The target is the FlgN protein from Kribbella.

Target sequence: MRYDEFRSAYDAVQQACLEARLDVDGLAAEVSRLALLADQVELRSEREEASTDLAALTDLLAMVRRTAPPPASPAYRQAFQEVSVLSAEAKVDEGSVTERLNRVQRAINRIRKIAERVDDPGERFTLLKMTEPLVVLADGLEHSRS

Starting binder sequence: MKRKRLTREQKRRIARNLIAEYPYKYIERVGYRFARILAYLTGEPDESEEENYELFLEVAKEVF

Here is the predicted structure of the unmutated complex.
Amino acid sequence: MRYDEFRSAYDAVQQACLEARLDVDGLAAEVSRLALLADQVELRSEREEASTDLAALTDLLAMVRRTAPPPASPAYRQAFQEVSVLSAEAKVDEGSVTERLNRVQRAINRIRKIAERVDDPGERFTLLKMTEPLVVLADGLEHSRS
Amino acid sequence: MKRKRLTREQKRRIARNLIAEYPYKYIERVGYRFARILAYLTGEPDESEEENYELFLEVAKEVF
Repeated sequence: MRYDEFRSAYDAVQQACLEARLDVDGLAAEVSRLALLADQVELRSEREEASTDLAALTDLLAMVRRTAPPPASPAYRQAFQEVSVLSAEAKVDEGSVTERLNRVQRAINRIRKIAERVDDPGERFTLLKMTEPLVVLADGLEHSRS
Repeated sequence: MKRKRLTREQKRRIARNLIAEYPYKYIERVGYRFARILAYLTGEPDESEEENYELFLEVAKEVF
């Protein structure tokens, strides 16, 4: 195996980390796979370089493991995406003040119902807290109407 | 280690992805992880870690 082939695989893992596509278990699996590939680099100097590259990701994995919170439930992840869309739509600066206020209030109500579907109290609280920017927006719209 | 710098918009996108993965009670721990992940992946100087942590909190404030 050539160093360029190892480096290509390494760069893909780096990119996945930057895009937050890997959780702790995913990063651990990729580091293990890269370790096997690094051992297959034929030229000694290139194999040493691959080992040095891998050490950086290994240090990252160790840090990520030490600091990892428990992963969120699939139900929370689904709800978070849904709430994020509702929040973004509610913030659109279109229509009269009254129309915007109604839209924001409907979004708040829907977000509260979505949060009720999530069993974990911490996850449910998090979803409810996502209404706070909307509550601030509604308050501002209410004052501009008066 | 090829990436030497990320744009502010790229960092904000990474922050939003991390925020989506964990409940709010972990927000400070997730912010620390964000700053450390960037330090490991970009090679930015140690002084940037505080700046990146503050950027994370700014993004979190937009969501929460």

All structures and binding effects described here are computed, not measured.

The first design makes the changes Y26F/R29A. The binder's loop residue Y26 rests on target P69 and P70, while R29 in helix 2 touches P69 and hydrogen bonds to the backbone of A68. With both changes, the complex is predicted to form less readily. No reliable pose emerges. Losing the arginine's hydrogen bond may matter, but the tyrosine's hydroxyl goes at the same time.

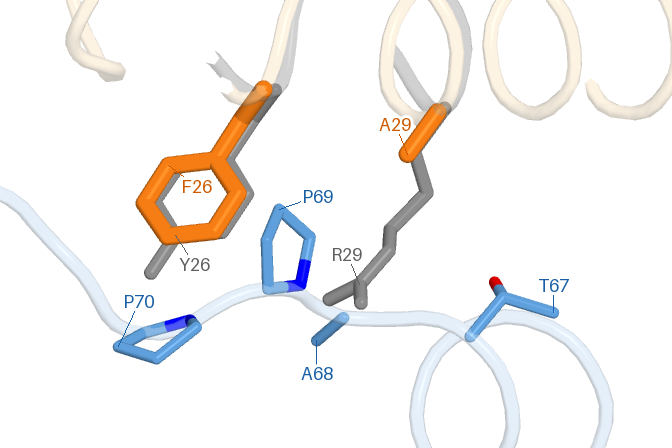
Y26F/R29A beside target T67 to P70, with old side chains in gray, new ones in orange and target residues in blue. Here and below, any dashes link polar atoms that lie close in one sampled model; some don't hold up in repeat predictions, and the text doesn't count them.

Y40E replaces a helix 2 tyrosine that lies against target D59 and L60. This variant is expected to bind less strongly than the starting design. Its placement is uncertain, but glutamate would cover the leucine poorly and bring negative charge near the aspartate.

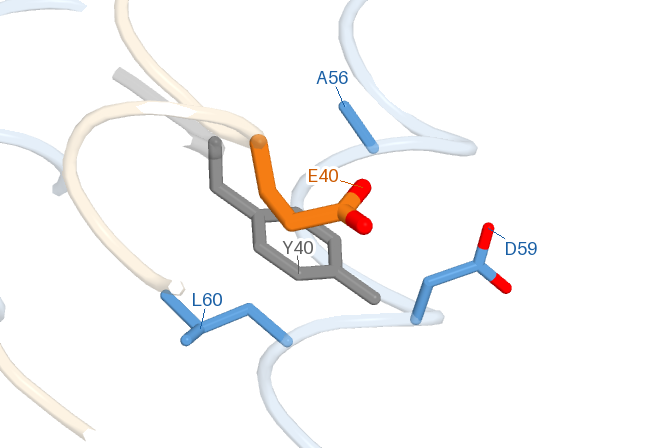
Y40E with target A56, D59 and L60.

F64H alters the binder's last residue, which contacts target T126, K129 and M130. Once it is in the sequence, predicted affinity is much lower. The model finds no dependable pose. A smaller, more polar ring likely suits the methionine and the lysine's hydrocarbon stem less well.

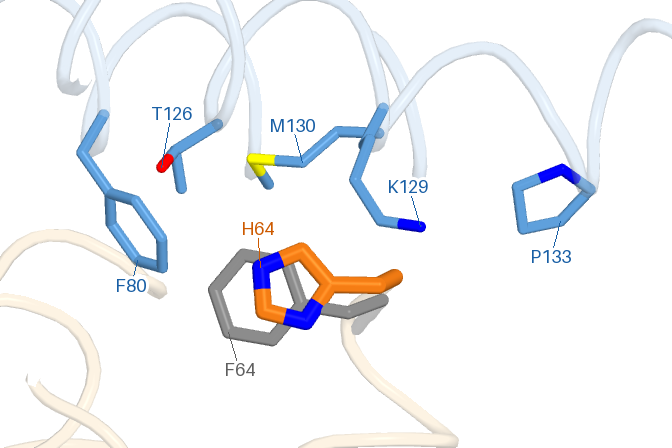
F64H among target F80, T126, K129, M130 and P133.

In K2R/R16F, binder K2 only grazes target R7, and R16 in helix 1 has no lasting contact. The complex is expected to form more readily, and this becomes the working design. R2 lies against R7 despite their like charges, and F16 meets target F80. The new aromatic contact is the likelier source of the gain, though neither change is tested alone.

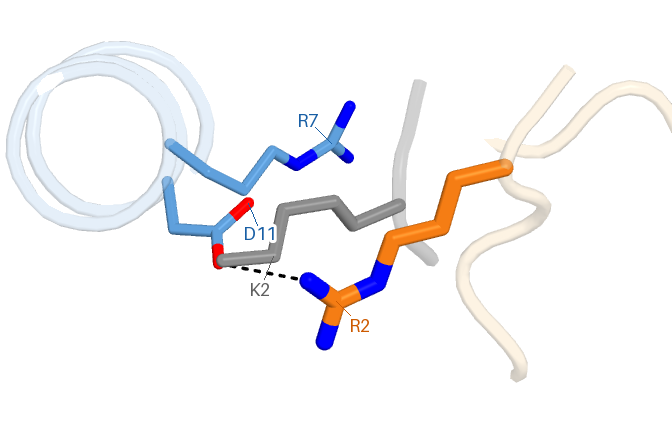
K2R near target R7 and D11, with the old binder laid onto the new pose.

E21Y changes a helix 1 residue whose backbone hydrogen bonds to that of target A72. The variant is predicted to bind far less strongly than the working design. No trustworthy pose results, and the old contact offers little explanation, since tyrosine could make the same backbone bond.

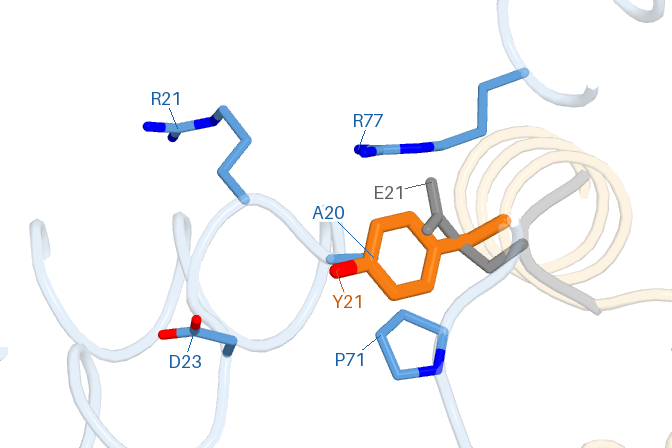
E21Y with target A20, R21, D23, P71 and R77.

Next comes F16V/A20L/Y24Q/R33Q. Binder F16 and A20 touch target F80, and Y24 lies on T126 and K129, its backbone bonded to T126. R33 runs along target T67 to P69, hydrogen bonding to T67 and the backbone of V64. With these changes, computed affinity is much lower. The pose is unresolved; removing two aromatic rings could be costly, but no single change can be blamed.

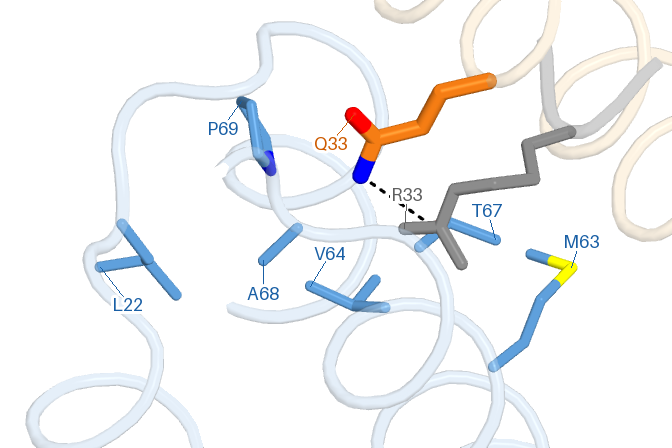
R33Q with target L22, M63, V64 and T67 to P69.

I19Y/A20V/Y22A/V63P involves three binder residues that touch target F80: I19, A20 and V63, which also reaches M130. Y22 covers the target's prolines P69 to P71. The complex is predicted to form far less readily, and no credible pose is found. Uncovering the prolines, crowding F80 and putting proline into helix 3 are all plausible causes.

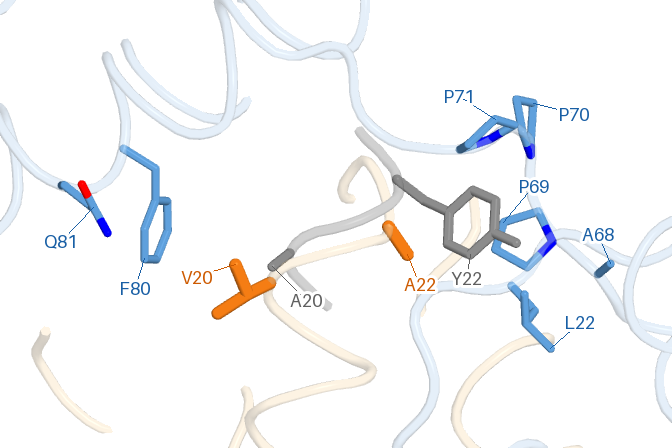
Y22A and A20V near target A68 to P71, F80 and Q81.

V63I adds one carbon to the helix 3 residue that contacts target F80 and M130. This variant is predicted to bind more strongly, and it becomes the working design. I63 keeps the M130 contact but no longer clearly touches F80 in this model. It may fit the methionine better, though the contacts alone do not show why.

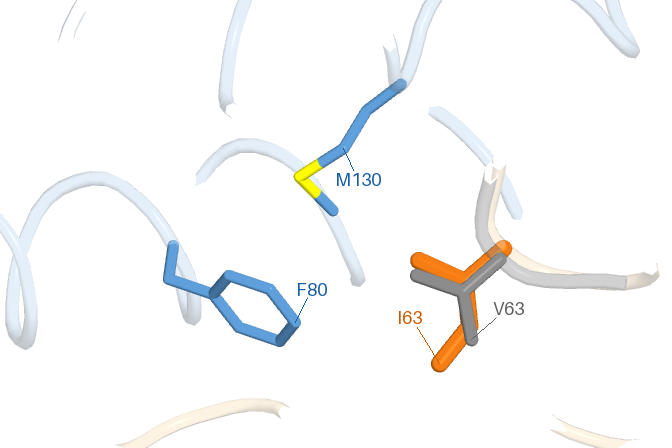
V63I with target F80 and M130.

R33F replaces the helix 2 arginine that lies along target T67 to P69 and hydrogen bonds to V64 and T67. Once it is in, affinity is expected to be higher, and the change is kept. F33 settles on target M63, V64 and A68, while binder Y40 shifts from A56 and L57 toward D59 and M63. Covering this nonpolar patch seems to be worth more than the arginine's hydrogen bonds.

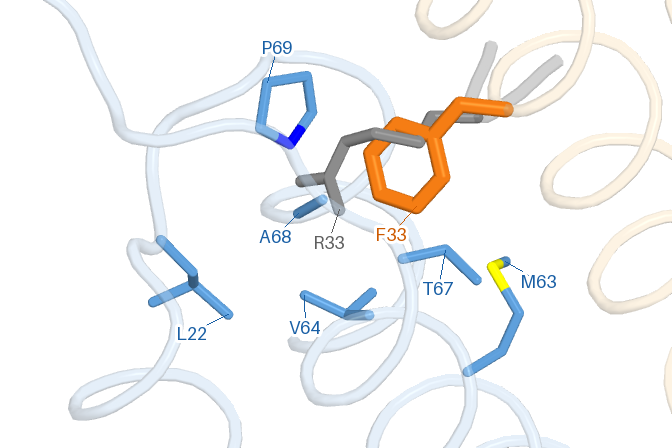
R33F with target L22, M63, V64 and T67 to P69.

A20G/E21Y/Y40F/L41V spans two helices. Binder A20 touches target F80, and E21, besides its backbone bond to A72, now forms a salt bridge with R77. Y40 lies on target D59, L60 and M63, and L41 on C17, L18 and L60. The complex is predicted to form more readily, so all four changes enter the working design.

Y21 keeps the backbone bond and rests on target A20, P71 and R77, while G20 only brushes the surface. F40 covers target A56 and L60, and V41 meets Q14 and L18. Binder F16 also reaches target S84, and Y24 loses its backbone bond. E21Y alone lowered predicted affinity earlier, so its effect appears to depend on context. Glycine next door may let the ring settle, but no variant isolates this.

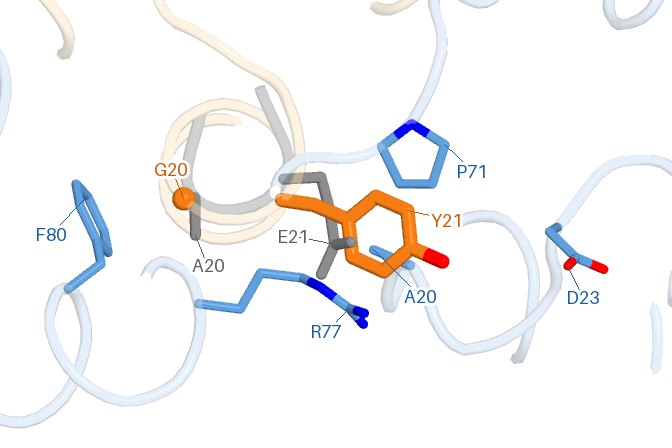
E21Y and A20G with target A20, D23, P71, R77 and F80.

In F16R/Y21R/Y26D/N52F, binder F16 starts on target F80 and S84, Y21 on A20, P71 and R77, and Y26 on P69 and P70. N52 in helix 3 has no stable contact. The variant is expected to bind far less strongly. R16 hardly reaches F80, and D26 keeps only P69. R21 gains a hydrogen bond to the backbone of target A20 but sits near the like charge of R77, and F52 stays off the target. Trading three interface rings for charges likely strips away useful packing.

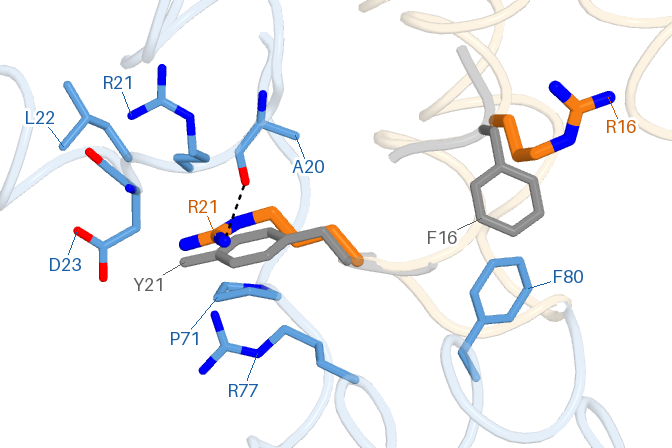
Y21R and F16R with target A20 to D23, P71, R77 and F80.

R2E/L18G/P23V/R36I is scattered along the binder. R2 lies against target R7, L18 skims A20, loop residue P23 sits on P71 and A72, and R36 touches M63. With these changes in place, predicted affinity is much lower, and the binder cannot be placed with confidence. Glycine may destabilize helix 1 and losing proline may loosen the loop, but the effects cannot be separated.

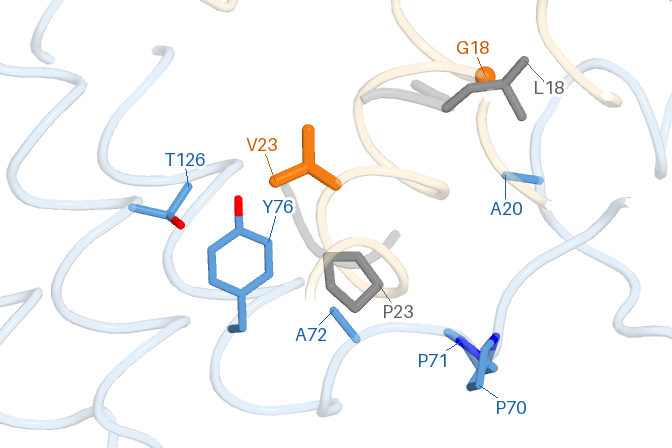
P23V and L18G near target A20, P70 to A72, Y76 and T126, with the variant laid onto the earlier pose.

G20D adds a side chain where the binder's helix 1 lightly touches target Y76, R77 and F80. The complex is expected to form far less readily. D20 contacts F80 and hydrogen bonds to Q81, which apparently does not repay the cost of fitting a charged group into this close approach.

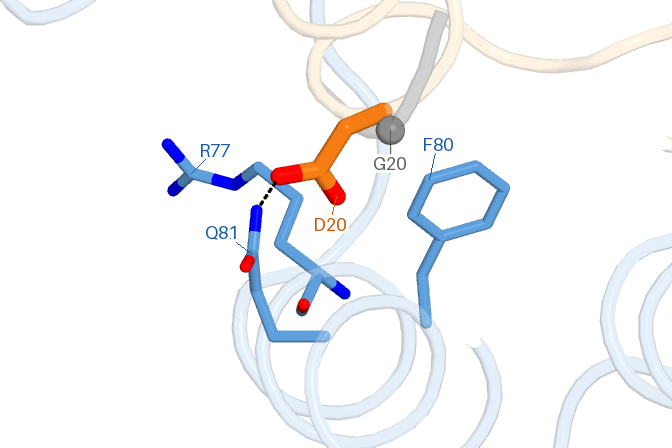
G20D with target R77, F80 and Q81.

In P23M/R29H/I37W/F64Y, binder P23 sits on target P71 and A72, and R29 touches P69 and bonds to the backbones of T67 and A68. I37 in helix 2 contacts target L18 and L60, and F64 contacts T126, K129 and M130. The variant is predicted to bind much less strongly. M23 loses P71, H29 loses the A68 bond, and W37 trades L18 for C17. Y64 keeps its contacts and adds a hydrogen bond to target Y76. The losses, or tryptophan's bulk, may outweigh that addition.

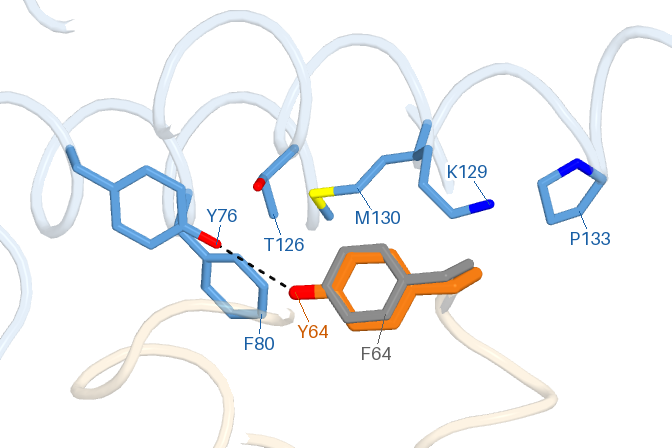
F64Y among target Y76, F80, T126, K129, M130 and P133.

E62H changes a helix 3 residue that only just reaches target K91 and P133. Once it is in, computed affinity is about the same, and the working design keeps E62. H62 makes equally faint contact, suggesting that this edge position contributes little.

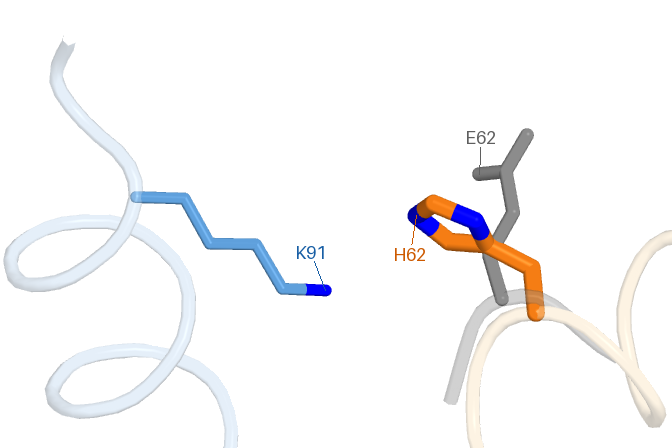
E62H near target K91.

F16Y/Y26R alters the binder rings lying on target F80 and S84 and on P69 and P70, respectively. The complex is predicted to form far less readily. Y16 keeps its contacts and hydrogen bonds to S84, but R26 has no persistent partner, and binder P23, R29 and V30 lose some of their hold on the same target stretch. This points toward the loss of Y26, although the added hydroxyl at 16 may also contribute.

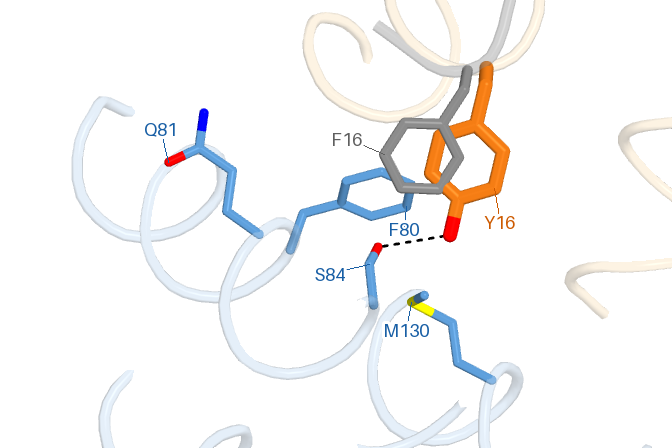
F16Y with target F80, Q81, S84 and M130.

G20W puts a large ring at the binder glycine beside target Y76, R77 and F80. This variant is expected to bind far less strongly. W20 lies on R77, F80 and Q81 and hydrogen bonds to the R77 backbone, yet binder F33 and R36 both lose target M63. As with aspartate, there seems to be too little room, and the added bulk may shift the binder.

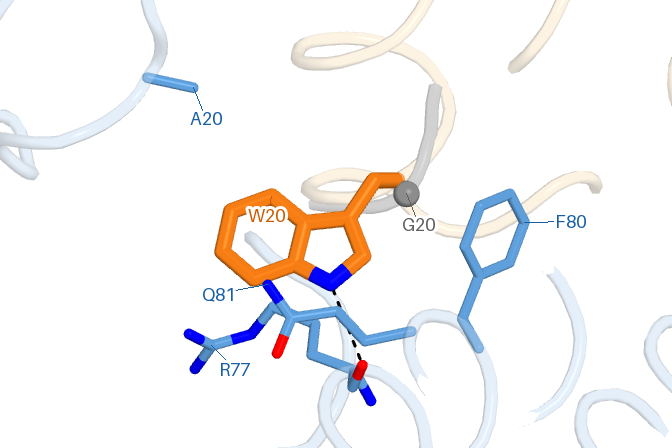
G20W with target A20, R77, F80 and Q81.

P23V/V30I changes the binder proline on target P71 and A72 and the helix 2 valine on P69. With both in the sequence, expected affinity is lower. V23 moves to target Y76 and E123, and I30 scarcely reaches P69. Binder Y22 and Y24 gain backbone hydrogen bonds, but these seem not to make up for the looser fit on the prolines.

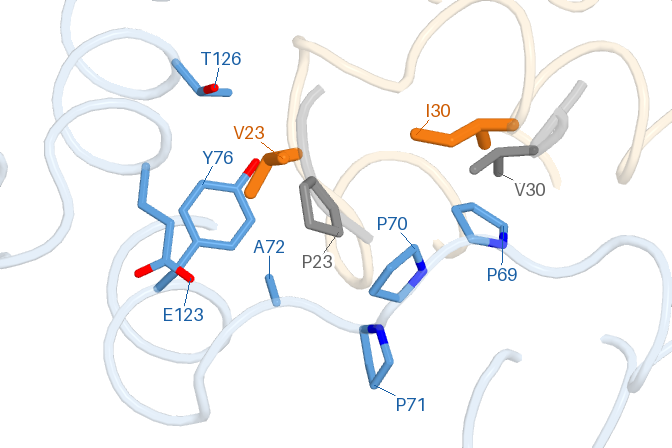
P23V/V30I with target P69 to A72, Y76, E123 and T126.

The best design overall carries K2R/R16F/A20G/E21Y/R33F/Y40F/L41V/V63I. It has a confidently modelled interface and is predicted to bind far more strongly than the starting binder.

Final sequence: MRRKRLTREQKRRIAFNLIGYYPYKYIERVGYFFARILAFVTGEPDESEEENYELFLEVAKEIF

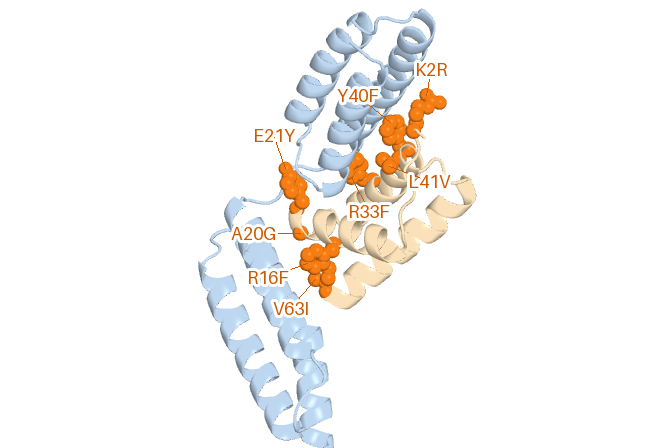
The final complex, with the target in pale blue, the binder in pale orange and changed side chains as orange spheres.

Against this target, the predictions favor broad aromatic and nonpolar coverage. The target's P69 to P71 stretch is held by binder Y21, Y22, P23, Y26 and V30, with R29 hydrogen bonding to the adjacent backbone. Target F80 takes F16 and I19, and the surface around M130 takes Y24, I63 and F64. On helix 2, F33 suits target M63 and V64, while I37, F40 and V41 cover the region of L18 and L60. Single changes directly support phenylalanine at 33, isoleucine at 63, and phenylalanine over histidine at 64; most other preferences rest on combined changes.

The models favor keeping binder position 20 very small, with glycine when 21 is tyrosine. They disfavor charged replacements for the interface rings and changes that loosen the fit on the target's prolines. An extra hydrogen bond is a poor guide here, since several designs gain one and still fall in predicted affinity.